User: An arginine in a loop of the BON domain-containing protein from Paraburkholderia meets both a glutamine and a glutamate of a 64-residue minibinder.

The target sequence is: MKKANLIMTAICSLLALGTASAWAQNQASDATASAPVTASAPLSPKAMRTANRLLAKDVRRALVKVKDLDSTNIVVSAKNGLILLGGTVPAGDQIQLAVTTAQGVSGVREVRNGLRIRAPGQ

The starting binder is: SFKELFKGLSKEEAEQFAQLIFEAFQEMLENGELKSPEARKAVVKQMEELMEAYNDHEDELESN

Predicted complex (target, then binder):
Amino acid sequence: MKKANLIMTAICSLLALGTASAWAQNQASDATASAPVTASAPLSPKAMRTANRLLAKDVRRALVKVKDLDSTNIVVSAKNGLILLGGTVPAGDQIQLAVTTAQGVSGVREVRNGLRIRAPGQ
Amino acid sequence: SFKELFKGLSKEEAEQFAQLIFEAFQEMLENGELKSPEARKAVVKQMEELMEAYNDHEDELESN
């Protein structure tokens, strides 16, 4: 039986604490992106999103190579060098192994553990 | 797709929906409700796409 009520309550509490609310309502239409991007410009927002996708893919590849780690149920999310590991592993030892492996990938600044242990008989 | 799900949502609304959906998938993986390796693999892929869409949506809101 799922505890959807508890999940919704926890989400609401996090939202009330974590959000900056100083936004103008009309923010999506004027990107100024028509301004030229010079050849030596820093990464654009789109290039940063592409870099995040590539980093997540690199972390996933590294996890797959670890023979003592069941990575089939591991979720990898990357944003600006921060890796979130979600999903499940069959044993607690594998959580530590997954985190250490992700930390070793070039470009990773920090790893957040969101992994859970699934019951073996399931 | 999850990109369309988040379109037009505020940061708070998108965060609520992303976390609700993520936790539902997380419970499916934990509880063994997914009977086949293919179903589990599909759920993992959906969770990754969800997080990617959420991160993209959050970046769009913050870039302005």

How do they fit together?

Model: That arginine is target Arg116, contacted by the binder's second helix. The third helix lies along the target strand carrying Val75, Ser77 and Lys79, with its acidic side chains near target lysine and arginines. All structures and binding outcomes here are computational estimates, and none has been measured.

User: The first step changes binder glutamine 26 to alanine and glutamate 30 to lysine. Both rest against target Arg116; Gln26 also hydrogen-bonds to the target's Gly87 backbone, and Glu30 salt-bridges the arginine. What happens?

Model: Predicted affinity decreases sharply, and no reliable binding pose emerges. Alanine cannot make that hydrogen bond, and lysine puts positive charge beside an arginine. Either could be responsible.

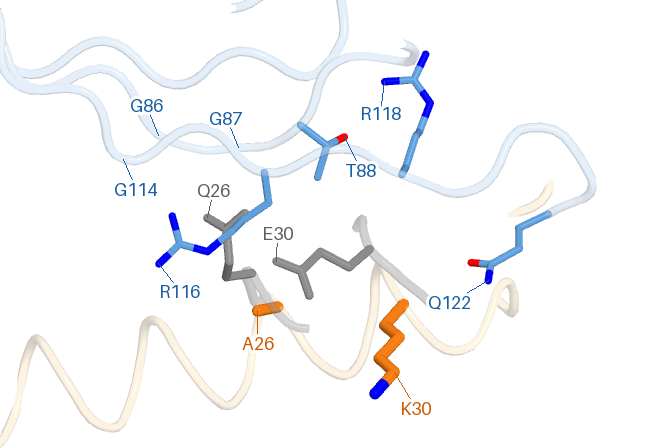
Glutamine 26 to alanine and glutamate 30 to lysine near target Gly87 and Arg116, with old side chains gray, new ones orange and target residues blue. These views use one predicted model apiece and draw its polar contacts as dashes; the text counts only contacts that most of the models share.

User: What about glutamate 23 to methionine with glutamine 26 to serine? Glu23, also in the second helix, only grazes target Ile7.

Model: This underperforms badly in silico, with no dependable pose. Serine can hydrogen-bond but may be too short to reach target Gly87, though the methionine could contribute.

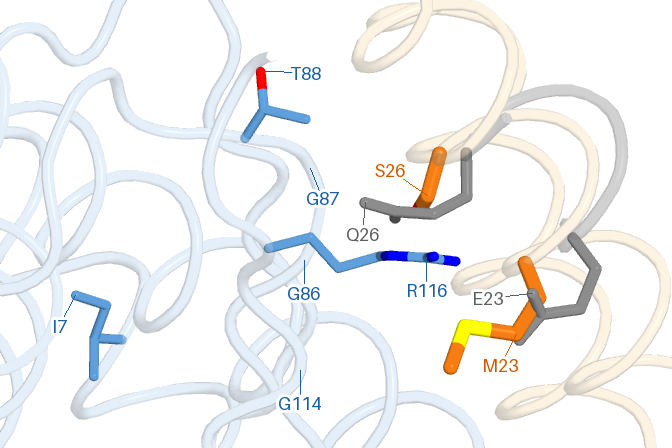
Glutamine 26 to serine and glutamate 23 to methionine, with target Ile7, Gly87 and Arg116.

User: Next come glutamine 16 to glutamate and glutamine 26 to asparagine. Gln16, earlier in that helix, has no lasting target contact.

Model: Predicted affinity again decreases steeply, and the binder cannot be placed confidently. Asparagine keeps the amide but is one carbon shorter, suggesting that reach matters, although the other edit is not ruled out.

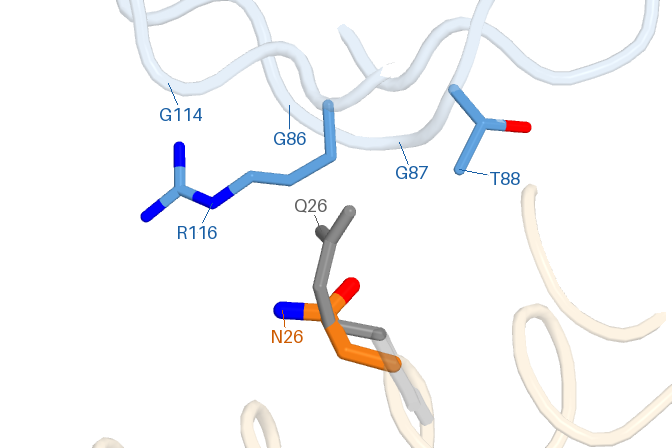
Glutamine 26 to asparagine beside target Gly87 and Arg116.

User: And glutamate 23 to tyrosine with glutamate 58 to glutamine? Glu23 brushes target Ile7, while Glu58, in the third helix, salt-bridges target Lys79.

Model: Predicted affinity is about unchanged, so the working design stays. The pose shifts, leaving Tyr23 just touching target Trp23 and Gln58 just touching target Lys79. Binder Asp56 gains a salt bridge to target Arg49, possibly offsetting the lost one.

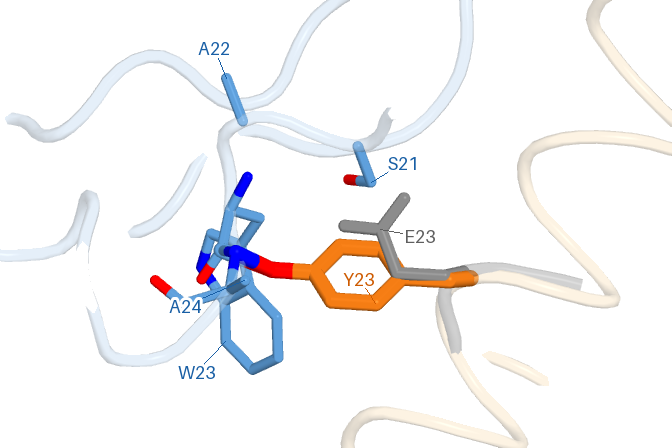
Glutamate 23 to tyrosine near target Ala22 and Trp23.

User: Now take leucine 29 to glycine and glycine 32 to asparagine. Leu29 lightly touches target Asn73, Gly87, Thr88 and Arg118; Gly32, in the following loop, grazes target Gln122.

Model: The variant underperforms by a wide margin in silico and has no trustworthy pose. Such light contacts hardly explain that. Glycine may destabilize the second helix, or the loop may need its original glycine to turn.

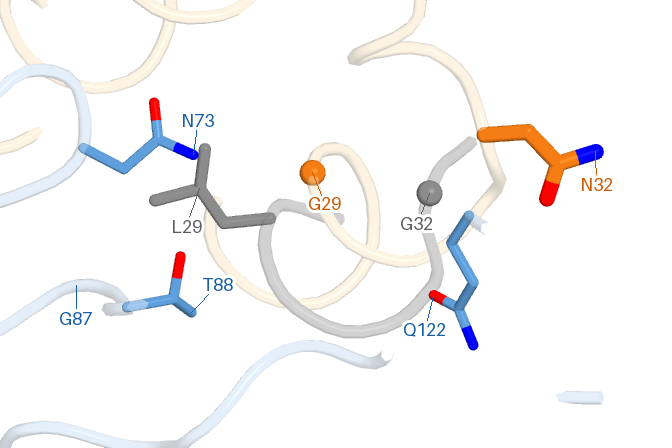
Leucine 29 to glycine and glycine 32 to asparagine, with target Asn73, Thr88 and Gln122.

User: How about glutamate 15 to glutamine, a second-helix position without steady contact, plus glutamine 26 to lysine at the target's Gly87 and Arg116?

Model: There is a large decrease in predicted affinity, with no convincing pose. Lysine has length, but lacks the amide and may repel target Arg116. Every replacement of Gln26 has fared this way, which implicates it strongly, though each comes with a second edit.

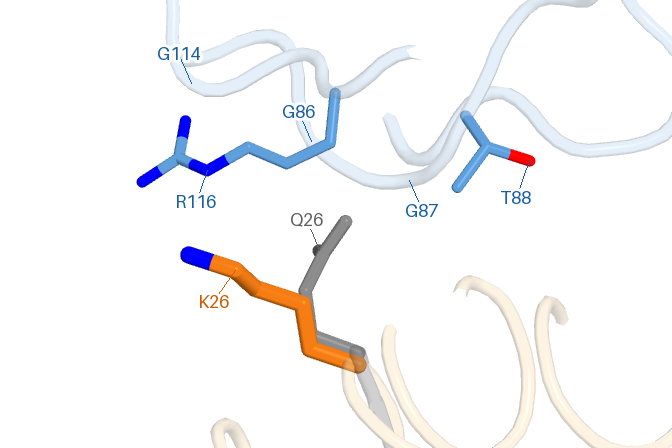
Glutamine 26 to lysine beside target Gly87 and Arg116.

User: The next step is glutamate 27 to aspartate and aspartate 59 to alanine. Glu27, in the second helix, has no regular contact; Asp59, in the third, salt-bridges target Lys79.

Model: It performs about level with the working design in silico and is not kept. The pose shifts, and neither new residue holds a contact. That salt bridge seems dispensable, perhaps because binder Glu58 remains available to the lysine.

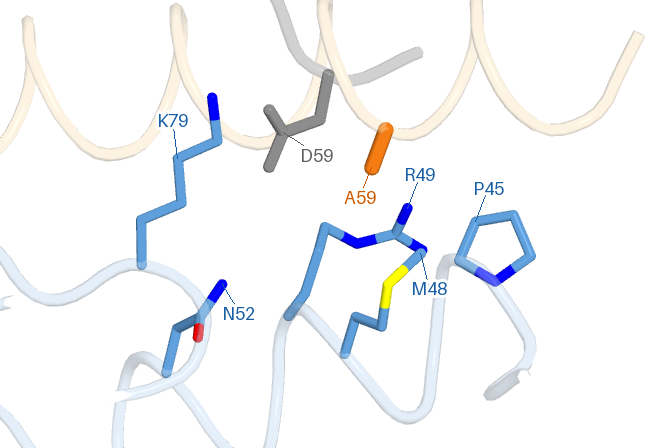
Aspartate 59 to alanine near target Pro45, Met48 and Lys79.

User: What of glutamate 23 to lysine and aspartate 59 to phenylalanine, replacing the residues that graze target Ile7 and pair with target Lys79?

Model: Predicted affinity holds roughly steady, and the starting binder remains the working design. In a shifted pose, Lys23 has no stable contact, while Phe59 lies against target Pro45 and Arg49. That target helix can evidently accommodate a nonpolar group, without a net gain here.

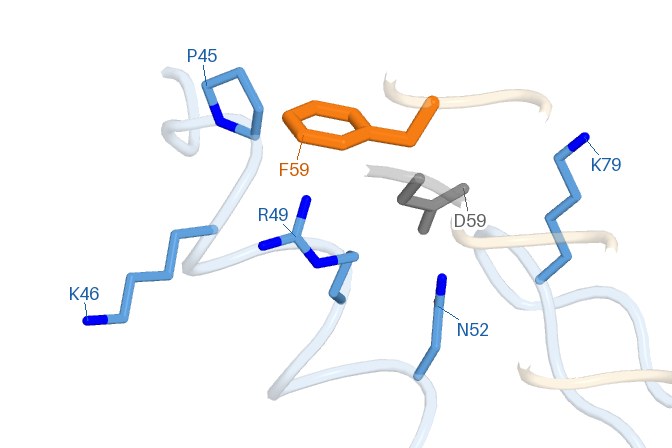
Aspartate 59 to phenylalanine near target Pro45, Arg49 and Lys79.

User: Then glutamine 19 to proline and methionine 47 to lysine? Gln19, in the second helix, makes no steady contact; Met47, in the third, sits against target Val75.

Model: Predicted affinity decreases greatly, and no credible pose is found. Proline tends to break helices, and lysine brings a charge to a nonpolar contact. The two effects cannot be separated.

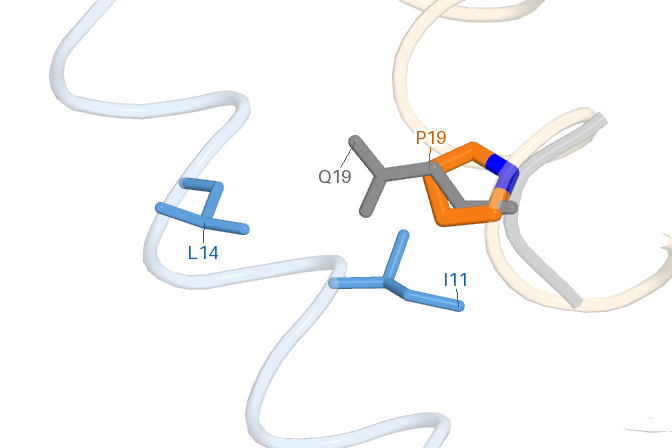
Glutamine 19 to proline near target Ile11 and Leu14.

User: Consider phenylalanine 17 to glutamate and asparagine 31 to arginine, both in the second helix. Phe17 has no consistent contact, and Asn31 skims target Gln122.

Model: This outperforms the working design in silico and replaces it. The pose shifts, but Glu17 holds no contact and Arg31 only brushes target Ala119 and Gln122. The contacts do not explain the gain.

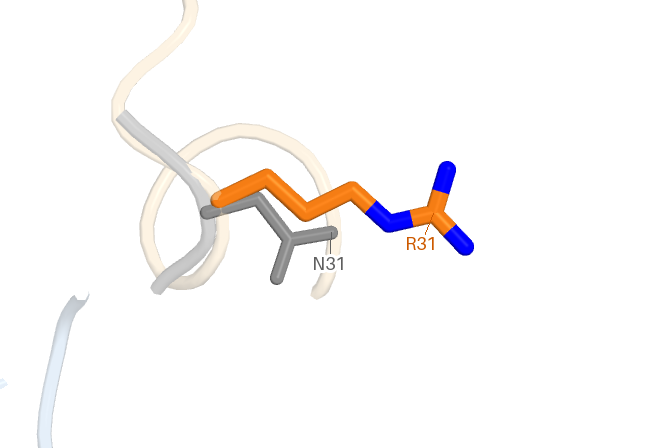
Asparagine 31 to arginine, with no target residue close enough to draw.

User: On that background, what about glutamate 52 to asparagine and aspartate 59 to isoleucine? These third-helix residues salt-bridge target Arg53 and Lys79, respectively.

Model: Predicted affinity increases substantially, and both edits are carried forward. Asn52 still rests on target Arg53, and Ile59 nestles against target Pro45 and Met48. Binder Glu62 picks up target Lys79, and the binder's Leu29 backbone hydrogen-bonds to target Gln122. Isoleucine may fit that nonpolar patch better than small alanine or bulky phenylalanine, but the other edit and the changed background prevent crediting it alone.

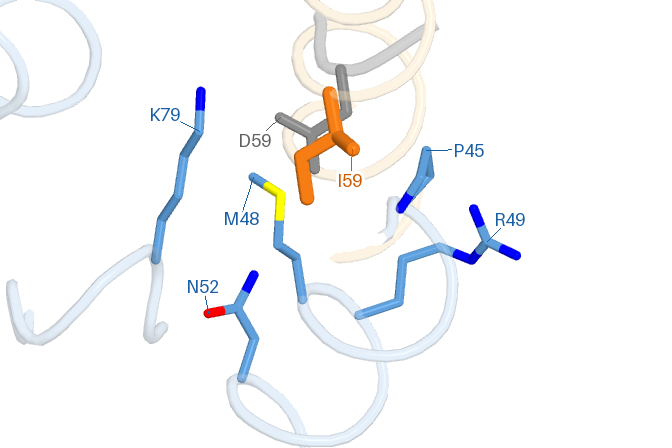
Aspartate 59 to isoleucine near target Pro45, Met48 and Lys79.

User: Next are glutamine 19 to methionine and proline 37 to lysine. Gln19 now lies against target Met8; Pro37, in the third helix, has no persistent contact.

Model: Little changes in predicted affinity, so neither edit is kept. Met19 contacts target Ala4 instead, Lys37 finds no steady partner, and binder Leu29 loses its hydrogen bond. That bond appears inessential.

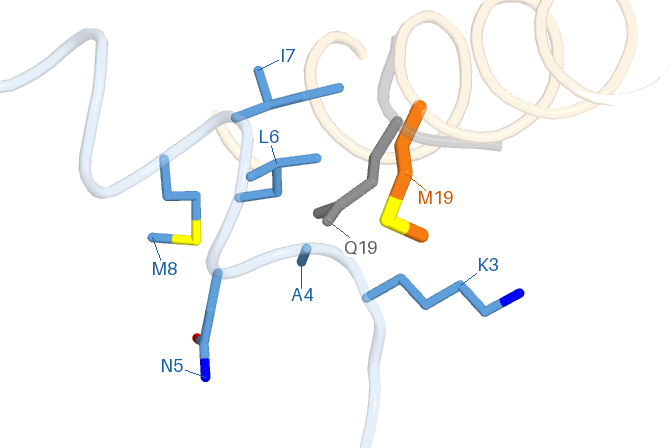
Glutamine 19 to methionine near target Ala4 and Met8.

User: And glutamine 19 to phenylalanine with arginine 40 to glutamine? Gln19 meets target Met8, while Arg40, in the third helix, grazes target Asn73 and Gln122.

Model: The pair underperforms in silico and is dropped. The pose shifts, Phe19 has no steady contact, and Gln40 only skims target Asn73. Binder Glu15 loses its contact with target Cys12, and Leu29 its hydrogen bond. Reduced packing along the second helix may contribute, but neither edit is isolated.

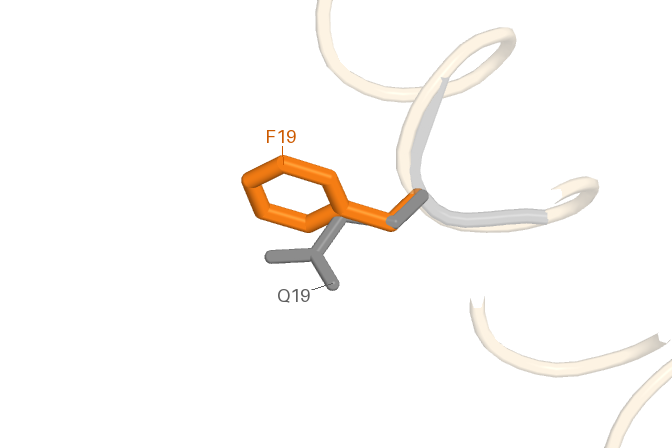
Glutamine 19 to phenylalanine, with no target residue close enough to draw.

User: Suppose arginine 40 to glutamine comes with glutamate 48 to glutamine. Glu48, in the same helix, salt-bridges target Arg60, rests on target Val75 and hydrogen-bonds to the target's Val76 backbone.

Model: A large decrease in predicted affinity follows. The pose shifts, Gln40 hydrogen-bonds to target Asn73, and binder Leu29 again loses its bond. Gln48 keeps both valine contacts but loses the salt bridge. Since the previous step shares Gln40 and suffers less, the missing charge at 48 is the likelier cause.

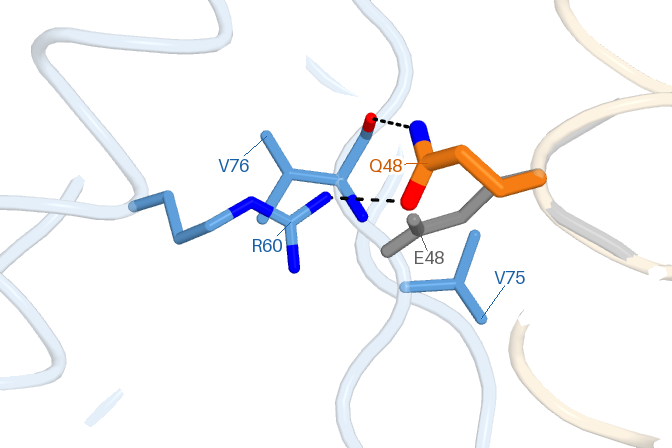
Glutamate 48 to glutamine beside target Arg60, Val75 and Val76.

User: What about glutamine 19 to serine and arginine 40 to glutamate, at those same contacts with target Met8, Asn73 and Gln122?

Model: The variant roughly matches the working design in silico and is not adopted. In a shifted pose, Ser19 grazes target Leu15, while Glu40 hydrogen-bonds to target Asn73 and salt-bridges target Arg118. Binder Leu29 loses its bond, so gains and losses may cancel.

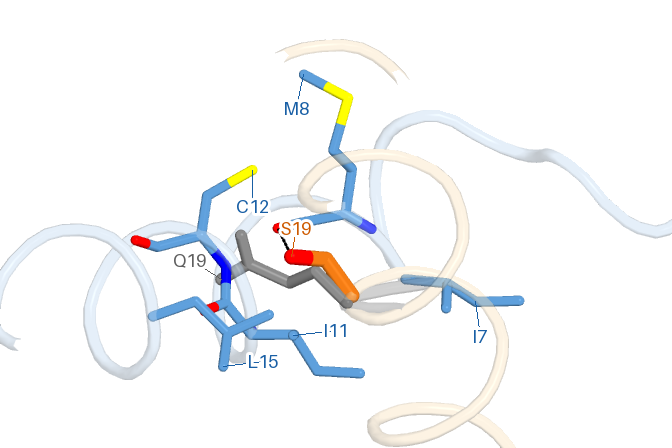
Glutamine 19 to serine near target Met8 and Leu15.

User: How do glutamine 16 to histidine and asparagine 64 to glutamine fare? Neither Gln16 nor Asn64, at the binder's tail, has a steady contact.

Model: Predicted affinity increases, and this becomes the working design. Neither new residue holds a contact, though binder Ile59 now also rests on target Arg49. Any benefit seems indirect, and its source is unclear.

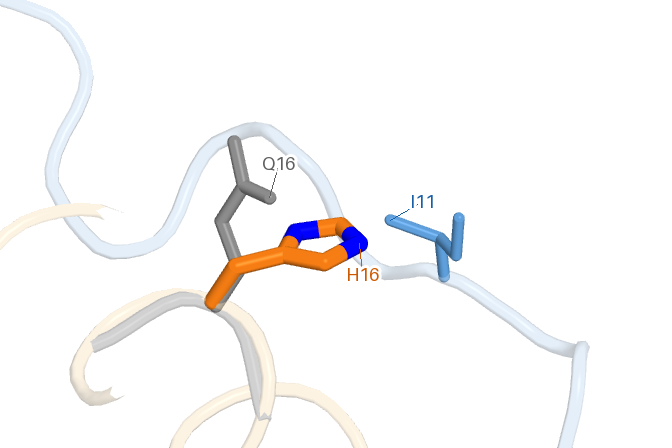
Glutamine 16 to histidine near target Ile11.

User: Which design is best overall?

Model: That last one, which far outperforms the start in silico and has a confidently predicted interface. It carries His16, Glu17, Arg31, Asn52, Ile59 and Gln64.

Its sequence is: SFKELFKGLSKEEAEHEAQLIFEAFQEMLERGELKSPEARKAVVKQMEELMNAYNDHEIELESQ

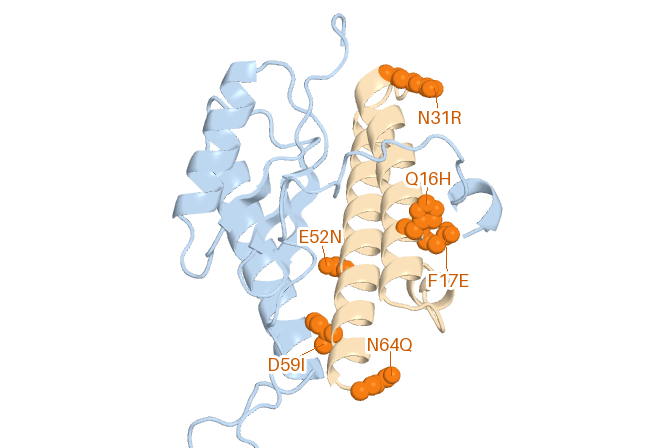
The final complex, with the target pale blue, the binder pale orange and side chains that differ from the start as orange spheres.

User: So what does this target want from a binder?

Model: The predictions favor glutamine at binder position 26, reaching the target's Gly87 backbone, with Glu23 and Glu30 pairing with target Arg116, and a negative charge at 48 for target Arg60. Binder Val44 and Met47 cover target Val75, while Met51 and Asn55 meet target Ser77; of these, only Met47 is ever edited.

Further along, they favor isoleucine at 59 against target Pro45, Met48 and Arg49, together with asparagine at 52. Binder Asp56 pairs with target Arg53, and Glu58 and Glu62 with target Lys79, although individual bridges to that lysine look replaceable.

They disfavor replacing Gln26 or neutralizing Glu48. With less certainty, because the edits are paired, they also argue against lysine at 30 or 47, proline or glycine within the second helix, and losing the loop's Gly32.